# Nanobody design against a Gracilinema caldarium plasmid stabilization protein

The target was a plasmid stabilization system protein from Gracilinema caldarium, and the binder was a nanobody (VHH).

Target sequence: MNRDIVWSLDASDEFVEIILYITEHSGNNVARTIYEKIIKKIENLVDFPAIGRKVPELESVGNTEYYEIIESPWRIIYRYTENEVYIVSIIDGRRNIEEILYKKIIKGKIW

Starting nanobody: DVQLVESGGGLVQPGGSLRLSCAASESIENFYLMAWYRQGPGEQRELVAVISYRQISSYADSVKGRFTISRDNAKNMVYLLMSNLRPEDTAVYYCNRQTGGPWGQGTQVTVSS

Backbone model:
Amino acid sequence: MNRDIVWSLDASDEFVEIILYITEHSGNNVARTIYEKIIKKIENLVDFPAIGRKVPELESVGNTEYYEIIESPWRIIYRYTENEVYIVSIIDGRRNIEEILYKKIIKGKIW
Amino acid sequence: DVQLVESGGGLVQPGGSLRLSCAASESIENFYLMAWYRQGPGEQRELVAVISYRQISSYADSVKGRFTISRDNAKNMVYLLMSNLRPEDTAVYYCNRQTGGPWGQGTQVTVSS
Repeated sequence: MNRDIVWSLDASDEFVEIILYITEHSGNNVARTIYEKIIKKIENLVDFPAIGRKVPELESVGNTEYYEIIESPWRIIYRYTENEVYIVSIIDGRRNIEEILYKKIIKGKIW
Repeated sequence: DVQLVESGGGLVQPGGSLRLSCAASESIENFYLMAWYRQGPGEQRELVAVISYRQISSYADSVKGRFTISRDNAKNMVYLLMSNLRPEDTAVYYCNRQTGGPWGQGTQVTVSS
């Protein structure tokens, strides 16, 4: 293994909040299953960081550094280098993603 | 690169309490997602609790209300405070920074009369 996975501050909070939401609405067994699926997809990025697609909403404003993988409906936004995969954010894809991402750009969380 | 060492396990009677500790070899201020897992004999490792940077936490139903995950970034420590322990809590407990890196040795918790 030659890449570390690094969770951003925002992504760590967002992930646990998503898991709490799923627990509340669908129960703990479903939440655990989704937790494990997301962790496995992220771990796969160690070896295959280019498997995600570029984030269309960021690409449309000229930012081509960010990629996403999806565990529907959650979009897992990341960037990577030779040595690291940075998990930048995990967002419910049913929300207004453009507004959410724009706020992160203003706050310096993306770019 | 970062080693996590679990400690604080032991043999306790049902109803007892333990505090597990997870010591990091480096600062955990940059390890924003931290978790405790456990593995009973012949079972798969299961998530017990997870804590985010701002200490937002989630628990398995089987431990909710009895276990508390916390973190102390200044001491590079993550804790699992376990109370009202039951025989089914018997397991090796592991902490993990959710990076796909190697697991530590874990710490054995045995709840028995």

The site covered the target's strand around I5 and W7, the helix from L9 through L20, and a helical face bearing Y35 and I39. Numbering runs sequentially along each chain, without an antibody scheme. All structures were modelled, and all binding outcomes are predictions from those models. The starting nanobody was the first lead.

## 1. S57E

Once S57E was made, the binder was predicted to grip far more loosely than the current lead. Both side chains at this CDR2 position only grazed target V16 and L20, so the contacts did not explain the drop. A charge may have been unwelcome beside these nonpolar residues.

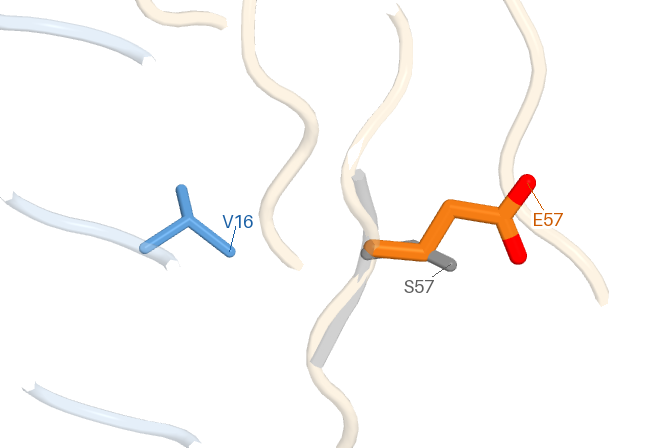
S57E beside target V16, with the old side chain gray, the new one orange and target residues blue. Dashes in these pictures mark polar contacts in a single prediction; the discussion ignores those that don't recur across predictions.

## 2. L33Q+Y53R+I56R

Carrying L33Q+Y53R+I56R, the binder was greatly impaired in predicted binding. It docked differently. In CDR1, Q33 kept target W7 but lost S12 and F15. In CDR2, R53 left target L9, and R56 traded the helix for V6 and a salt bridge with E84. Replacing so much hydrophobic surface with polar groups probably undermined the original fit.

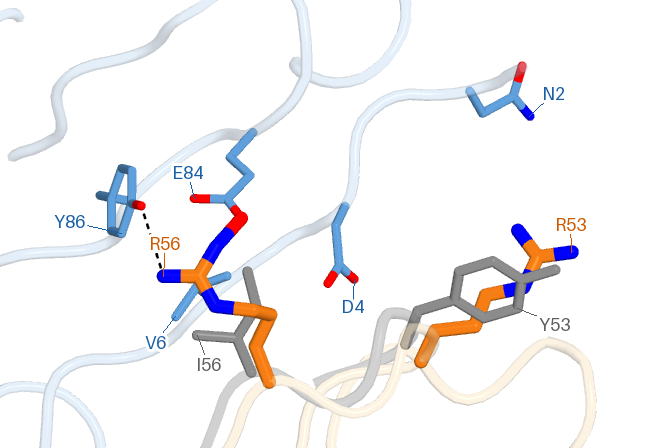
I56R and Y53R near target N2, D4, V6, E84 and Y86, with the old binder overlaid on the new pose.

## 3. Y32N+L33Y

With Y32N+L33Y, the modelled complex seemed far more loosely bound. In the lead, these CDR1 residues covered target W7, S8, L9, S12 and F15. The variant could not be placed reliably. Losing a ring at 32 or crowding one into 33 could each have been responsible.

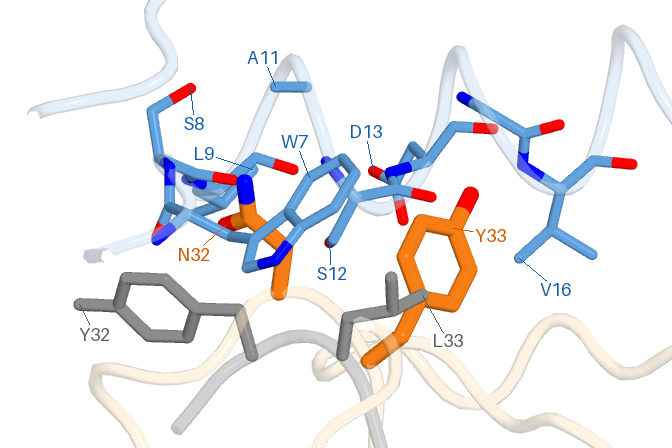
L33Y and Y32N overlaid on the earlier pose, near target W7, S8, L9, S12 and F15.

## 4. I56F+G100K

Once I56F+G100K was in place, the predicted grip was much weaker than the lead's. Binder I56 had rested against target D13, V16 and E17, while G100 in CDR3 skimmed E43. No dependable pose emerged to show whether either larger side chain fitted.

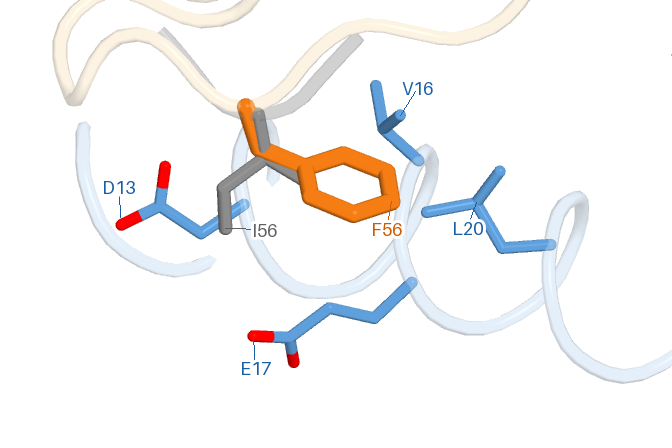
I56F overlaid on the earlier pose, near target D13, V16, E17 and L20.

## 5. Y53F+I56R

Carrying Y53F+I56R, the binder fell far behind the lead in predicted binding. F53 still met target L9, but the backbone hydrogen bond to S12 disappeared. R56 kept target V16 and formed a salt bridge with E17, while losing D13. Exposed salt bridges often pay little, because water competes for both charges.

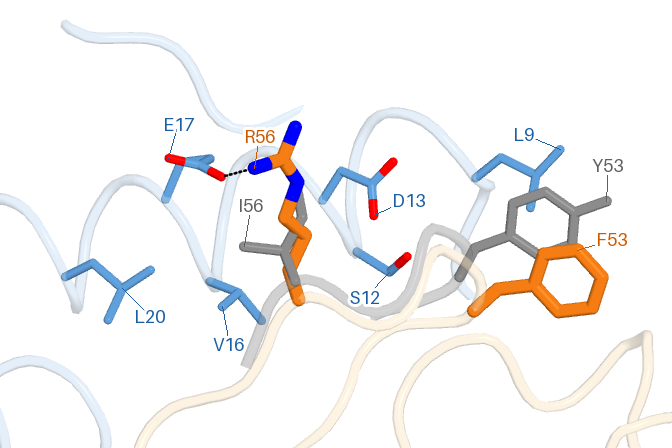
I56R and Y53F near target L9, S12, D13, V16 and E17.

## 6. S57I+Q98V+G101R

With S57I+Q98V+G101R, the modelled complex seemed more tightly bound, and this variant became the current lead. In CDR3, V98 kept target I39 but gave up glutamine's hydrogen bonds to W7 and Y35. Binder T99 and framework Y37 took over bonding to those residues, respectively, while Y59 lost its backbone bond to target N28.

Valine plausibly suited the nonpolar I39, although no swap was isolated. I57 only brushed the helix, and R101 had no lasting contact.

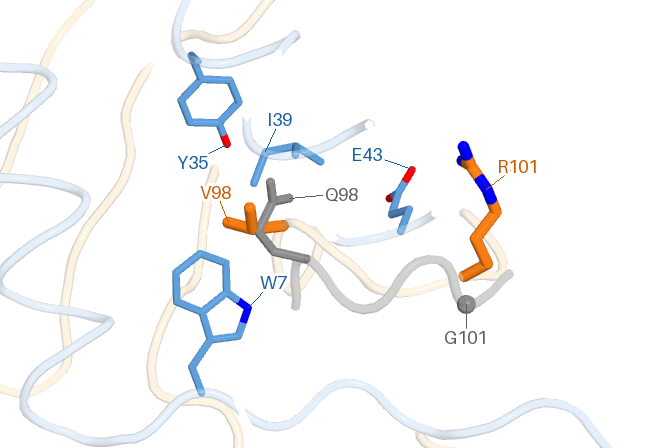
Q98V and G101R, with target W7, Y35, I39 and E43.

## 7. S58A+T99A

Once S58A+T99A was made, the binder was predicted to grip more tightly than the lead, which it replaced. A58 retained target L20 without a hydroxyl. A99 kept only target I5, dropping W7, I39 and E43. However, binder V98 now lay against target W7 and made a backbone hydrogen bond to it, and R97 paired with D4. The smaller residue may have let CDR3 settle along the strand, though both swaps came together.

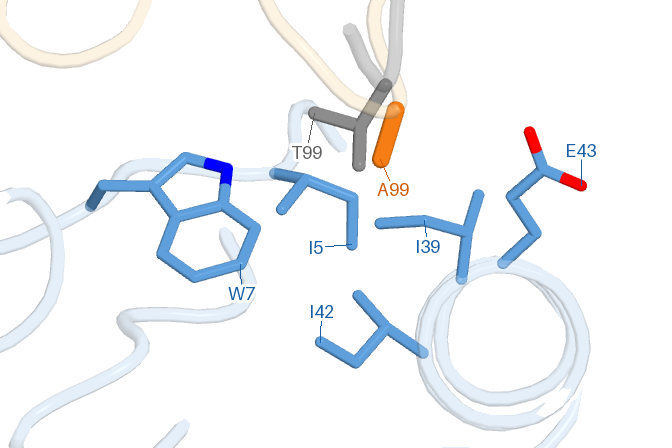
T99A with target I5, W7, I39, I42 and E43.

## 8. S52G

Carrying S52G, the binder was severely impaired in predicted binding. Serine in CDR2 had touched target S12 and D13 and hydrogen-bonded to D13. Glycine left no trustworthy pose, suggesting that this small polar anchor, or a less flexible backbone, mattered.

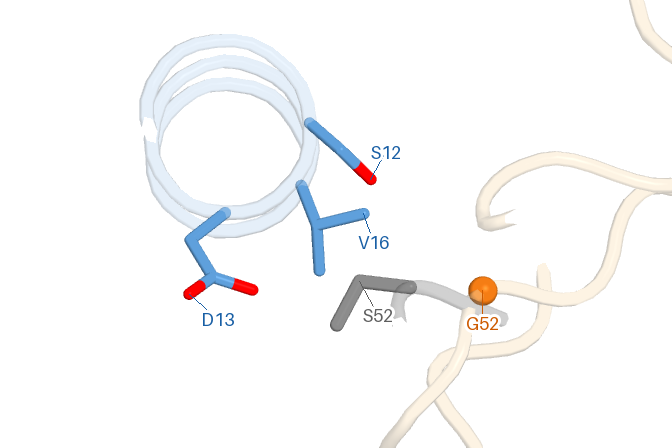
S52G near target S12, D13 and V16.

## 9. Y32I+Y53G+V98F

With Y32I+Y53G+V98F, the complex was expected to be far looser. The swaps removed the rings covering target S8 and L9 and put a bulky one where valine met W7 and I39. The pose was uncertain, so lost coverage and crowding remained only possible causes.

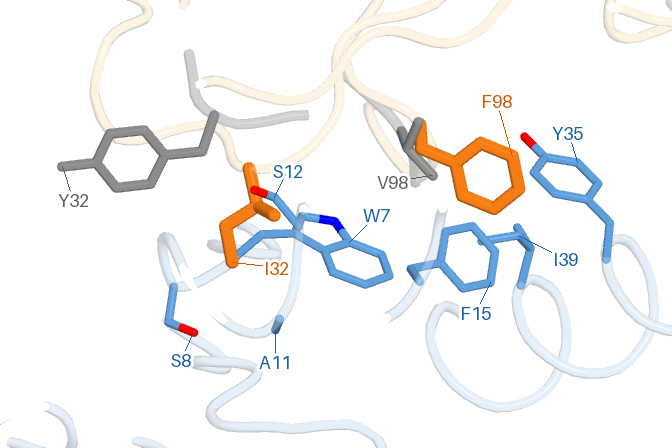
V98F and Y32I overlaid on the earlier pose, near target W7, S8, S12, Y35 and I39.

## 10. I57L

Once I57L was made, the predicted grip was far looser than the lead's. No reliable pose was found. Isoleucine had made only glancing contact with target V16 and L20, so the interface did not explain why its isomer fared so differently.

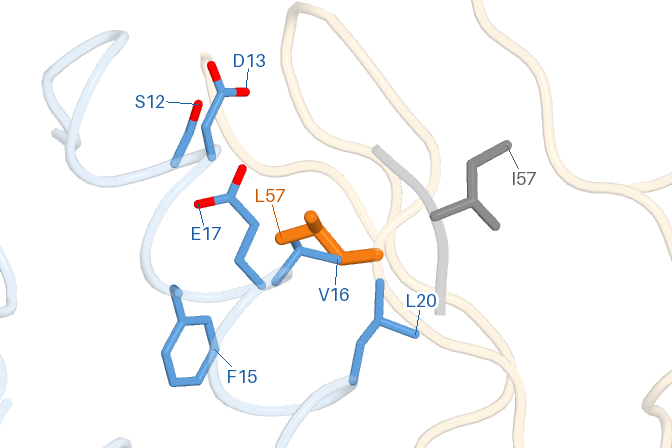
I57L overlaid on the earlier pose, near target V16 and L20.

## 11. S52T

Carrying S52T, the binder was improved in predicted binding and became the current lead. Threonine kept the contacts with target S12 and D13, including the D13 hydrogen bond, and also reached V16. Its extra methyl probably filled space while the hydroxyl preserved the anchor. Elsewhere, binder L33 lost target F15, and R54 was no longer near the like-charged target K109.

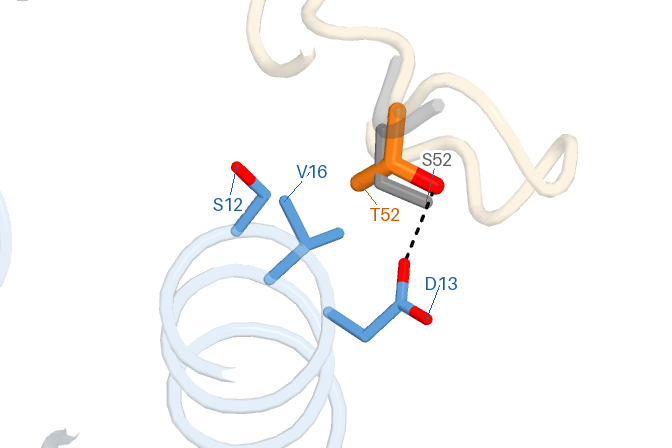
S52T beside target S12, D13 and V16.

## 12. L33M+T52V+Y53H

With L33M+T52V+Y53H, the modelled complex seemed much more loosely bound. The binder adopted another pose: M33 moved from target W7 and S12 to I19, V52 moved to Y35, and H53 left L9. Valine has threonine's shape but cannot hydrogen-bond to target D13 through its side chain, which may have contributed.

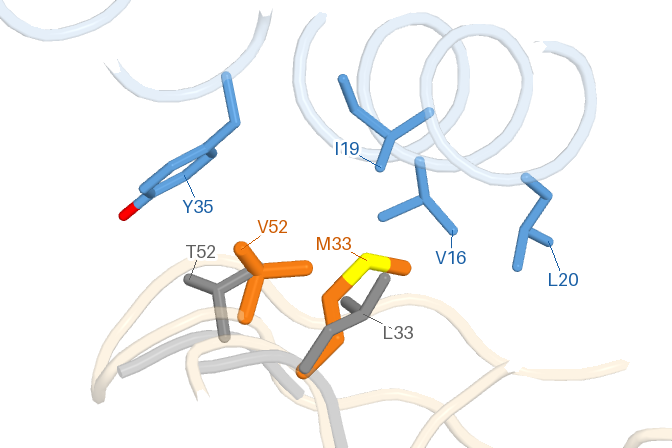
L33M and T52V near target V16, I19, L20 and Y35, with the old binder overlaid on the new pose.

## 13. Y32W+R54W+I56M

Once Y32W+R54W+I56M was introduced, the binder was expected to hold far less tightly than the lead. R54 in CDR2 had lain against target L9 and formed salt bridges with D10 and D13, which tryptophan cannot do. Without a credible pose, that loss could not be separated from the reshaping at 32 and 56.

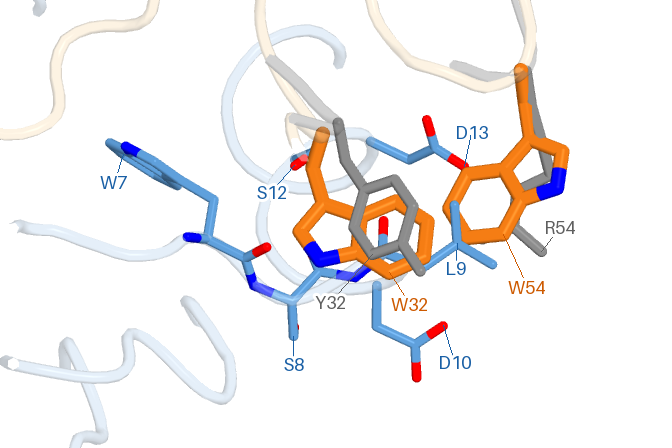
Y32W and R54W overlaid on the earlier pose, near target S8, L9, D10 and D13.

## 14. Y32E+T52N

Carrying Y32E+T52N, the binder dropped sharply in predicted binding. E32 only skirted target S8 and L9, where tyrosine had sat firmly. N52 still hydrogen-bonded to target D13 but lost V16, and binder R54 lost L9 and its D10 salt bridge. L33 regained target F15. Keeping the hydrogen bond was apparently not enough when the surrounding packing loosened.

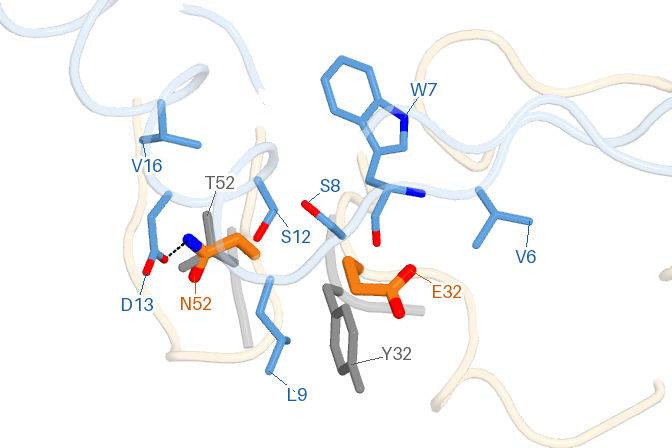
T52N and Y32E near target S8, L9, S12, D13 and V16.

## 15. T52Q+A58D

With T52Q+A58D, the complex was predicted to be much looser. Its pose was unresolved. Glutamine may have been too long for threonine's place between target S12, D13 and V16, and aspartate put a charge where alanine had met target L20.

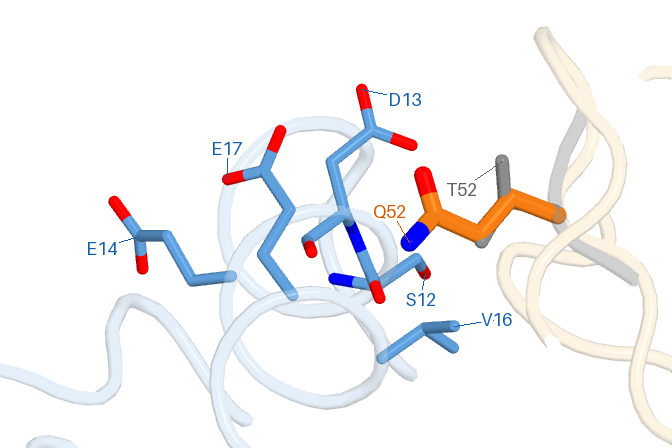
T52Q overlaid on the earlier pose, near target S12, D13 and V16.

## 16. R97V+A99Y+R101K

Once R97V+A99Y+R101K was made, the modelled grip was far weaker than the lead's. The binder shifted, and none of the new CDR3 residues held a steady contact. The salt bridge to target D4 and the packing against I5 vanished, and binder V98 no longer rested on W7. Lost charge at 97 and added bulk at 99 were both plausible causes.

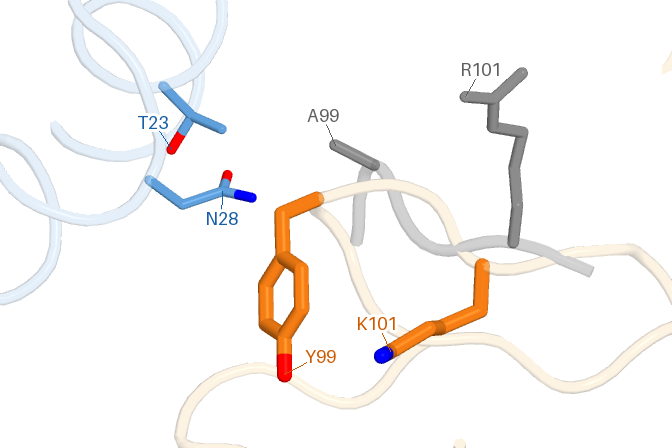
A99Y and R101K with target T23 and N28, and the old binder overlaid on the new pose.

## 17. R101D

Carrying R101D, the binder was heavily impaired in predicted binding. Arginine had only hovered near target N2, R3, D4 and V46. Aspartate made no stable contact, and the binder docked differently. Repulsion from target D4 was possible, but such light contacts did not establish it.

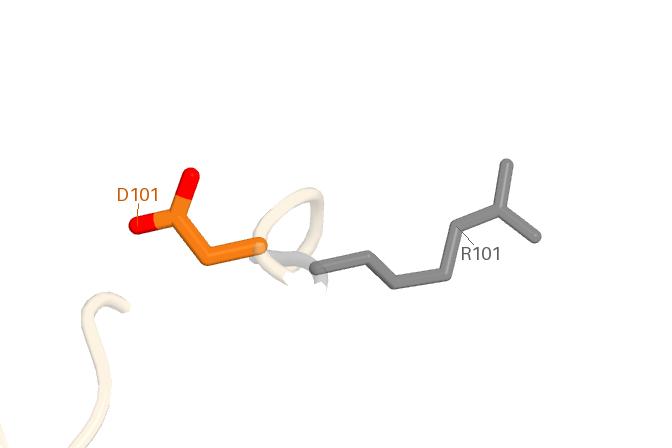
R101D with the old binder overlaid on the new pose, and no target residue close enough to draw.

## The final design

The best design was variant 11, carrying S52T+S57I+S58A+Q98V+T99A+G101R. It was predicted to bind far better than the start, with a confidently modelled interface.

Final sequence: DVQLVESGGGLVQPGGSLRLSCAASESIENFYLMAWYRQGPGEQRELVAVITYRQIIAYADSVKGRFTISRDNAKNMVYLLMSNLRPEDTAVYYCNRVAGRPWGQGTQVTVSS

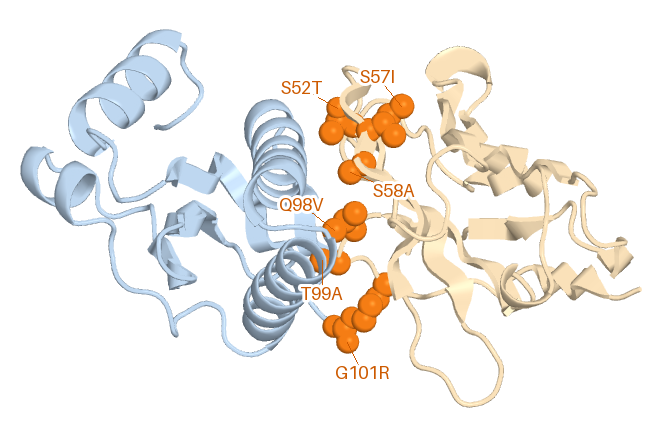
The final complex, with the target pale blue, the binder pale orange and side chains changed from the start as orange spheres.

## What the predictions favored

Along the target's first helix, the predictions favored a small hydroxyl-bearing residue at binder position 52, best of all threonine, which bonded to target D13 and touched V16. Around it, Y32 and Y53 covered target L9, L33 met W7, R54 paired with D10 and D13, and the nonpolar I56 and A58 met V16 and L20.

Along the target's strand, they favored R97 opposite D4, followed by compact, nonpolar V98 and A99 against W7, I39 and I5. Framework Y37 and L47 held target Y35. Most of these preferences came from combined swaps or unchanged contacts, so they were less certain than the preference at 52.

The swaps to avoid on their own were glycine at 52, glutamate or leucine at 57, and aspartate at 101, although 57 and 101 made little contact. Combinations that added aromatic bulk, or replaced hydrophobic contacts with charged groups, were also predicted to bind much worse, even when a new salt bridge formed.